# A nanobody interface on the Copine-A C2 domain

This site on the C2 domain of Copine-A from *Dictyostelium discoideum* poses a mixed chemical problem. Charged lysines, nonpolar side chains and polar strand backbone lie close together, and a binder must compensate for the water it displaces from any polar group it covers. All structures and changes in binding described here come from computation, not measurement.

Target sequence: KSGKHAGSMTVIAEEIKNTLQTIKFNLIGKKFDKKDLFGAGCDPYLIISRKVPSTNTFVKIYESQVQKGTLNPVFSGIEMKLEELCGGDMQREIKFEFYDWDRIGKHDYIGEFHTNAQELLQPNQAFNVIN

Starting nanobody, 124 residues: EVQLVESGGGVVQPGGSLRLSCAASGFTFSDYTMYWYRQAAGIERELIASIDDDGDTSYVDSVKGRFTISRDNSENTMYLQMNSLRAEDTGLYYCAAGYFPSDFEVLVNPEFYWGQGTLVTVSS

Folding the sequences together gives this model.
Amino acid sequence: KSGKHAGSMTVIAEEIKNTLQTIKFNLIGKKFDKKDLFGAGCDPYLIISRKVPSTNTFVKIYESQVQKGTLNPVFSGIEMKLEELCGGDMQREIKFEFYDWDRIGKHDYIGEFHTNAQELLQPNQAFNVIN
Amino acid sequence: EVQLVESGGGVVQPGGSLRLSCAASGFTFSDYTMYWYRQAAGIERELIASIDDDGDTSYVDSVKGRFTISRDNSENTMYLQMNSLRAEDTGLYYCAAGYFPSDFEVLVNPEFYWGQGTLVTVSS
């Protein structure tokens, strides 16, 4: 490939990645109307959790703002350190949980999916939300 | 080649109305979810409205009741009717398109197509 580059710039970029890598990803939902229950006026939000292998439990690492009044939420600009997302293991199980916010405090579970950092960071990754 | 071309921007007084259009080509328009984003100076681009392939719409609170998104699949065009405009609505308005595979509810790291933007200025 033609490639007259600033070669020194390329090397510098690779050296920086190991200690300060911050990842950013976006997520959109569609037809968050689970169980054909009438969920018009859904106010979805997202919780992301990483699995802790020693205890086989999940620790919350991110919670989104509530997206009021939509079945098609957009969660933009999710940003965190790669270490925070996966604890140094790109195969670490990561759980995405979706809830319907309720101002009275009884939030309804919509569903979830599980993935890992290797899969998550590829473009256009599609998932079903399982209840 | 995919193209999204916005039009309809301009200068308008507070309380006025504008209608934006987004003409699309190079993809199967009816299969895509369409979005309007706006960007005020010094601020990140923000989603303001969406309309999916079934015609279901979504709006952020700040525009709900004032803006109406619509689409005409026969014309490959999306619209944003903006009423009761306020100074805070000033900004560059972008259309965007995202393909969402059927039978899935979540798409991570979507590859949007983007227009170049049309400027809306609300000033007295």

Numbering runs sequentially along each chain and follows no antibody scheme. In the starting model, the binder's CDR3 loop runs along target residues 25–30 and 124–127, while CDR2 meets target Lys30, Lys31, Thr70 and Asn72. Each mutant derives from the best design so far, initially this one.

## CDR2 and the rim of the site

The substitution p.Ser58Tyr replaces a CDR2 serine that hydrogen-bonds to target Thr70. In predicted binding, the mutant ties with the starting design and is not kept. Tyr58 rests against target Thr70 and hydrogen-bonds to Gln67, apparently an even exchange.

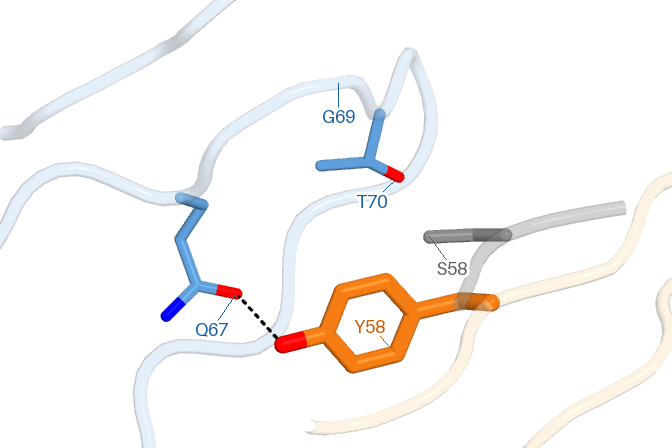
The p.Ser58Tyr site, with the old side chain in gray, the new one in orange, and target Gln67, Gly69 and Thr70 in blue. Only one of the repeated predictions is pictured each time, with dashes for its possible hydrogen bonds; the discussion ignores those that don't recur across predictions.

In p.Ser58Asn + p.Asp103Leu, the same serine changes together with a CDR3 aspartate that grazes target Asn128. With both substitutions, engagement of the target is expected to be impaired. The mutant cannot be placed reliably on the target, and neither change can be singled out.

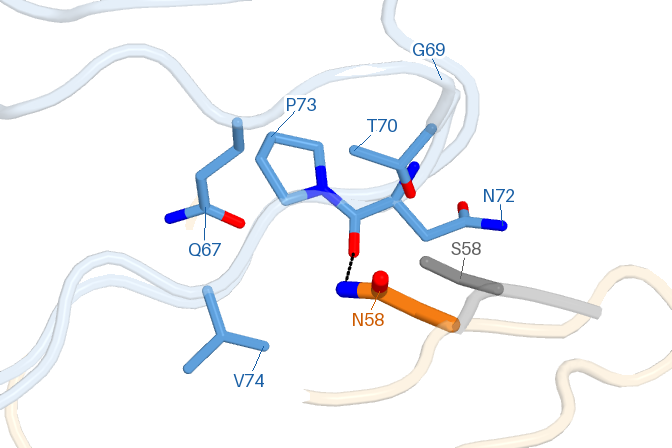
The p.Ser58Asn site beside target Gln67, Thr70, Asn72 and Val74.

The mutant p.Asp54Arg alters a CDR2 aspartate that lies against target Lys31 and forms a salt bridge with it. Introducing arginine loosens the predicted grip. No dependable bound structure emerges, but the charge reversal plausibly turns attraction to the lysine into repulsion.

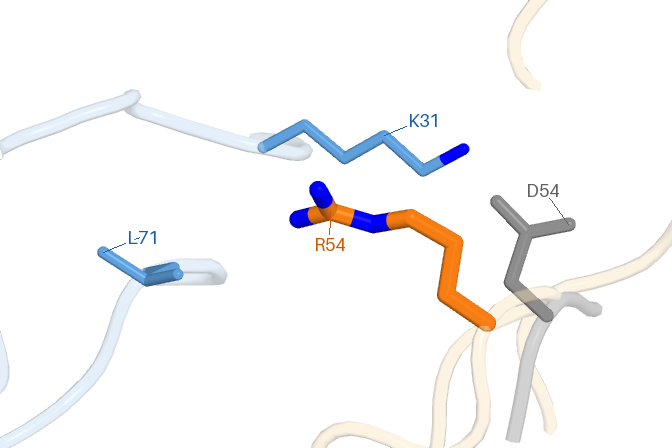
The p.Asp54Arg site beside target Lys31 and Leu71.

## CDR3 along the target strands

In p.Phe104Asn + p.Glu105His, the original phenylalanine only brushes target Phe127 and Asn128, while the glutamate shares a backbone hydrogen bond with target Lys30. This form is predicted to perform on a par with the starting design and is set aside. Asn104 pairs its backbone with target Lys30, Lys31 and Val129, and also hydrogen-bonds to the backbone of target Asp33 and Val129. His105 keeps the Lys30 bond and lies against target Phe127 and Asn128, while binder Pro101 reaches target Ala126. The added contacts leave the tie unexplained.

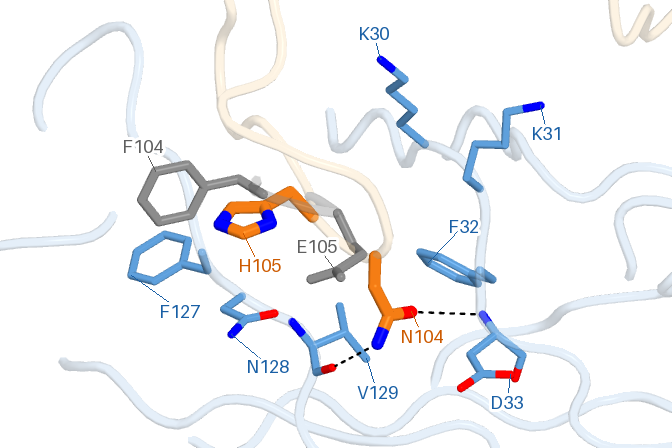
The p.Phe104Asn + p.Glu105His sites among target residues 30–33 and 127–129.

The substitution p.Phe100Leu replaces an aromatic ring that covers target Ile28, Gly29 and Lys30. If it is made, binding is expected to be much poorer. The mutant's placement is uncertain; leucine, though also nonpolar, may lack the broad, flat face needed to cover this stretch.

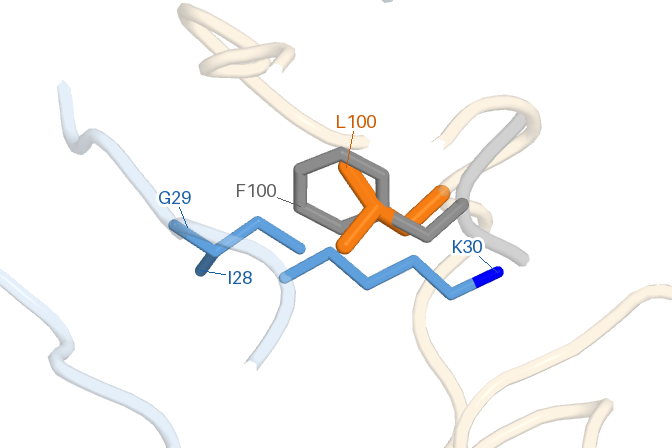
The p.Phe100Leu site beside target Ile28, Gly29 and Lys30.

With p.Asp103Ala, the aspartate that grazes target Asn128 changes alone. The computed comparison favors the starting design by a wide margin, and the mutant has no well-defined bound position. So slight a contact does not explain this. The carboxylate may help shape the loop or complement nearby target lysines.

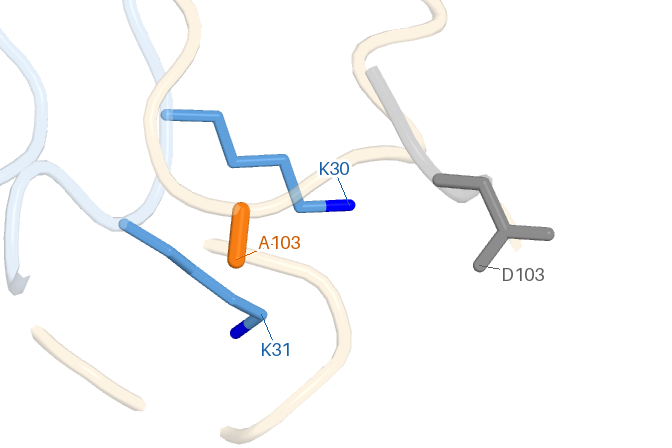
The p.Asp103Ala mutant laid onto the earlier design's pose, with target Lys30 and Lys31.

The mutant p.Asp103Tyr + p.Glu111Ile changes that aspartate and a glutamate that touches target Asn124 and hydrogen-bonds to it through its own backbone. If the binder takes on both, its predicted engagement is severely impaired. No trustworthy complex is obtained. The result fits a need for Asp103, although Ile111 may contribute.

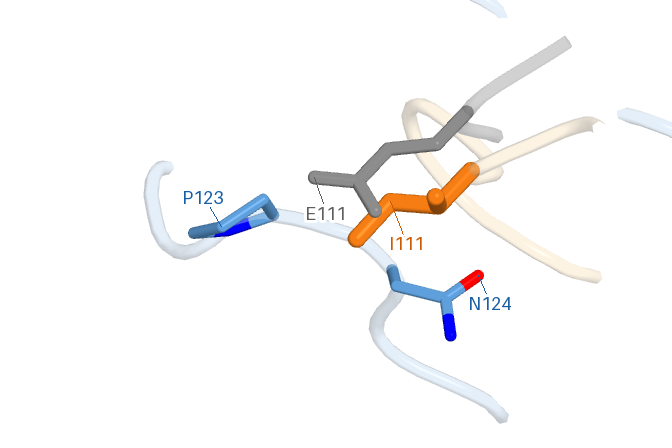
The p.Glu111Ile site beside target Pro123 and Asn124.

In p.Glu105Met + p.Val108Asp, the glutamate bonded to target Lys30 changes along with a valine that nestles among target Phe25, Leu27, Leu120 and Phe127 and pairs with the backbone of Asn124 and Gln125. Grafting in the pair greatly loosens the modelled grip, and the binding geometry is unresolved. Placing a charge in a nonpolar pocket is the likeliest cause, though it is not tested alone.

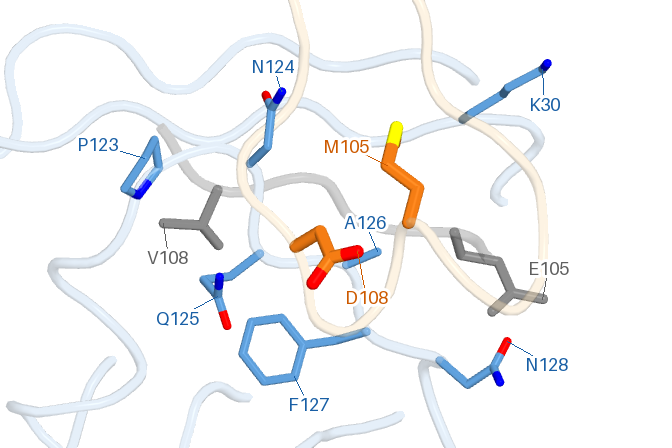
The p.Glu105Met + p.Val108Asp mutant laid onto the earlier design's pose, with target Lys30 and residues 123–128.

## Around target Lys30

The mutant p.Thr33Asp + p.Phe104Asn alters a CDR1 threonine with no consistent target contact and the phenylalanine that brushes target Phe127 and Asn128. This form is predicted to outperform the starting design and becomes the best design so far. Binder Asp33 forms a salt bridge with target Lys30, and Asn104 again bonds to the backbone of target Lys30, Lys31, Asp33 and Val129. Binder Ser58 and Phe100 lose their contacts with target Thr70 and Gly29, respectively. Charge pairing and backbone bonding may both help, but their shares cannot be separated.

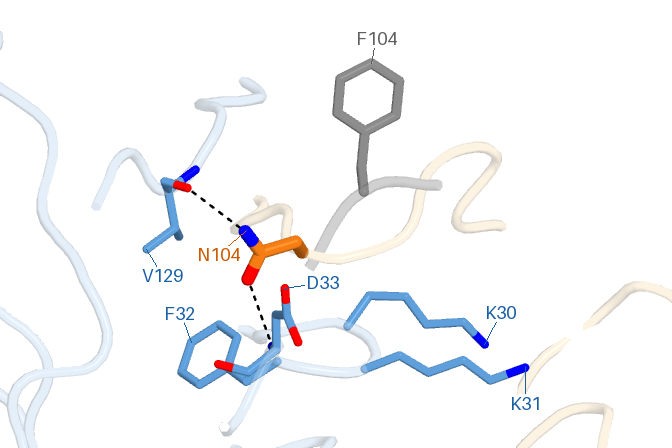
The p.Phe104Asn site, with the old binder laid onto the new pose, beside target residues 30–33 and Val129.

The substitution p.Glu105Leu replaces a glutamate that now touches target Ala126 as well as bonding to Lys30. With leucine, binding is expected to be better, and the change is carried forward. Leu105 retains the backbone bond and leans on target Asn128. That bond needs no particular side chain, and a nonpolar one may be cheaper to shield from water than a carboxylate.

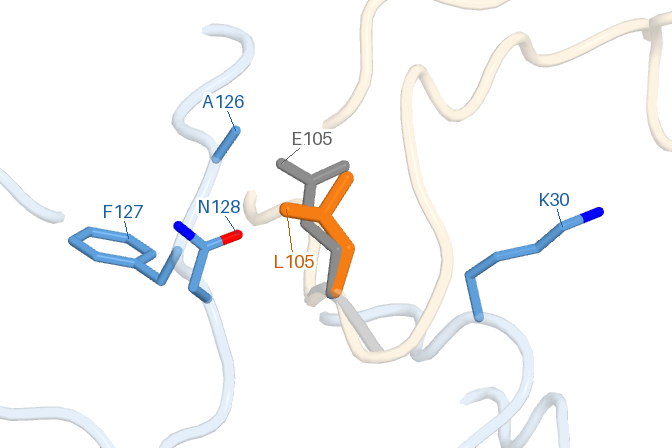
The p.Glu105Leu site beside target Lys30, Ala126, Phe127 and Asn128.

## The base and body of CDR3

The mutant p.Tyr99Arg changes a tyrosine that makes no lasting contact with the target. In predicted binding, the advantage lies heavily with the best design so far. Arg99 also stays clear of the target, but other contacts shift. Binder Tyr35 and Leu47 meet target Ile28 as Phe100 leaves it, binder Glu44 loses a salt bridge to target Lys24, and Val108 loses its bond to target Asn124. The tyrosine may therefore support the loop's conformation.

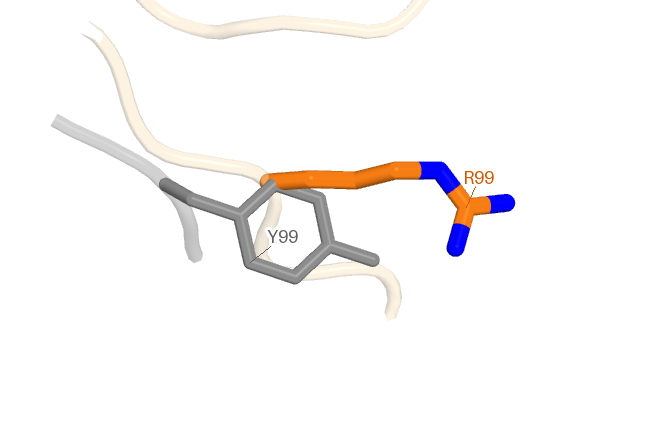
The p.Tyr99Arg site, with no target residue near enough to be drawn.

In p.Ser102Asp + p.Asn109Val, the serine skims target Lys30 and Asn128, while the asparagine contacts target Phe25 and bonds to the backbone of Asn26 and Asn124. With this pair, engagement is predicted to be greatly impaired. Asp102 remains peripheral, whereas Val109 keeps only the Asn124 bond. Binder Phe100 and Val108 also part from target Ile28 and Phe25, respectively. Disrupted strand pairing at position 109 is a plausible cause, though Asp102 cannot be excluded.

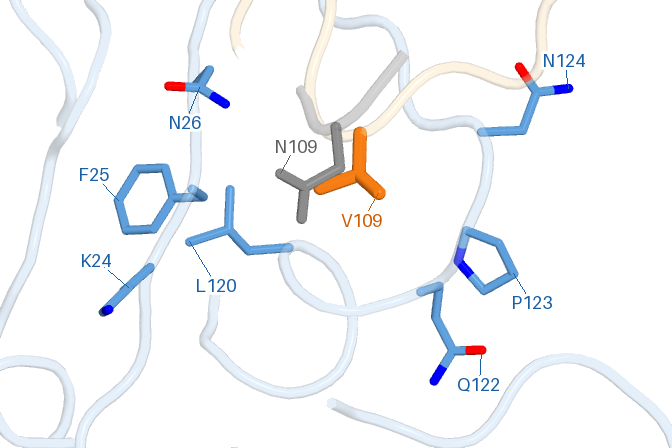
The p.Asn109Val site beside target Phe25, Asn26, Leu120 and Asn124.

The substitution p.Asn104Gly removes the side chain of the residue bonded to target Lys30, Lys31, Asp33 and Val129. Introducing it sharply weakens the computed hold on the target. Gly104 retains only the backbone pairing with Lys30 and Val129. Both the missing amide and glycine's flexibility could be responsible.

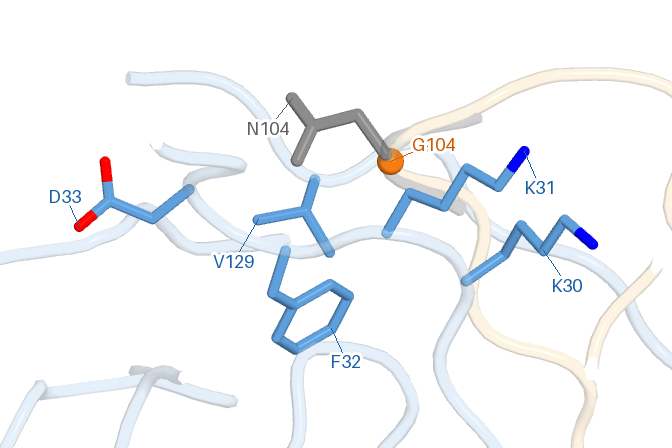
The p.Asn104Gly site beside target residues 30–33 and Val129.

The mutant p.Gly98Leu adds a side chain at the base of CDR3, where glycine has no persistent target contact. This form is predicted to surpass the best design so far and replaces it. Leu98 only grazes target Ile28, but binder Tyr35 now settles against that residue. The benefit may be indirect, through firmer local packing or a stiffer loop.

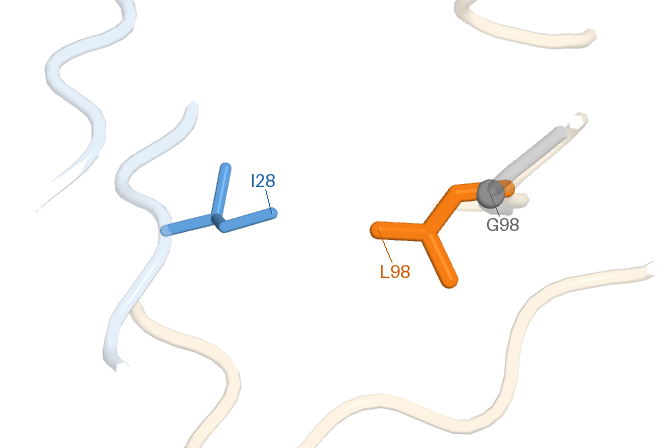
The p.Gly98Leu site beside target Ile28.

The substitution p.Val106Ala shortens a side chain lodged among target Leu27, Phe32, Phe98 and Phe113, at a position paired with the backbone of target Phe127. If it is made, binding is expected to be comparable, so valine stays. Ala106 keeps the backbone bond and the contacts with Leu27 and Phe113. Binder Asn104 loses some hydrogen bonding, while Asp103 gains a salt bridge to target Lys34 that may offset the losses.

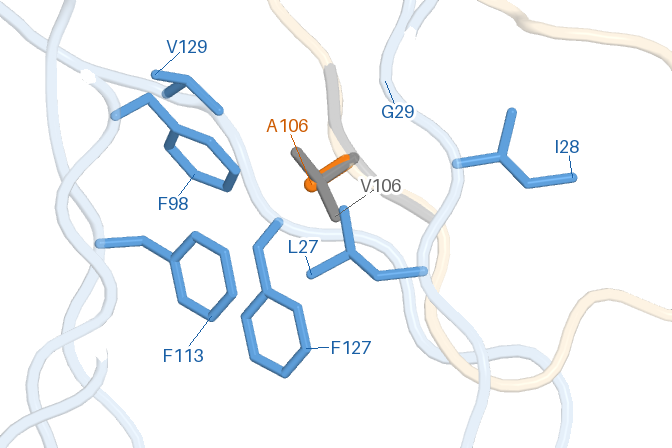
The p.Val106Ala site among target Leu27, Phe98, Phe113 and Phe127.

## The interface as a whole

The best design overall is p.Thr33Asp + p.Gly98Leu + p.Phe104Asn + p.Glu105Leu. It is predicted to bind far better than the starting nanobody, and its interface is modelled with confidence.

Final sequence: EVQLVESGGGVVQPGGSLRLSCAASGFTFSDYDMYWYRQAAGIERELIASIDDDGDTSYVDSVKGRFTISRDNSENTMYLQMNSLRAEDTGLYYCAALYFPSDNLVLVNPEFYWGQGTLVTVSS

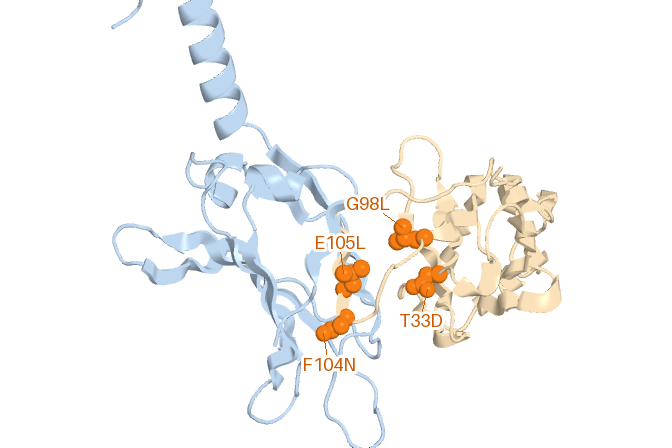
The final complex, with the target in pale blue, the binder in pale orange, and side chains that differ from the start as orange spheres.

The predictions favor a binder whose CDR3 residues 104–109 pair with the target backbone, with asparagine at 104 and probably at 109. Nonpolar side chains complete this core: an aromatic ring at 100 over target Ile28, leucines at 98 and 105, and probably valine at 108 near target Leu27 and Leu120. Acidic residues at binder positions 33, 53 and 54 complement target Lys30 and Lys31, although only 54 is tested alone. Position 58 accepts serine or tyrosine, and 106 valine or alanine.

The predictions disfavor arginine at 54, leucine at 100, glycine at 104 and, less certainly, a buried charge at 108. They also favor keeping binder Tyr99 and Asp103, which appear to matter far more than their direct contacts with the target suggest.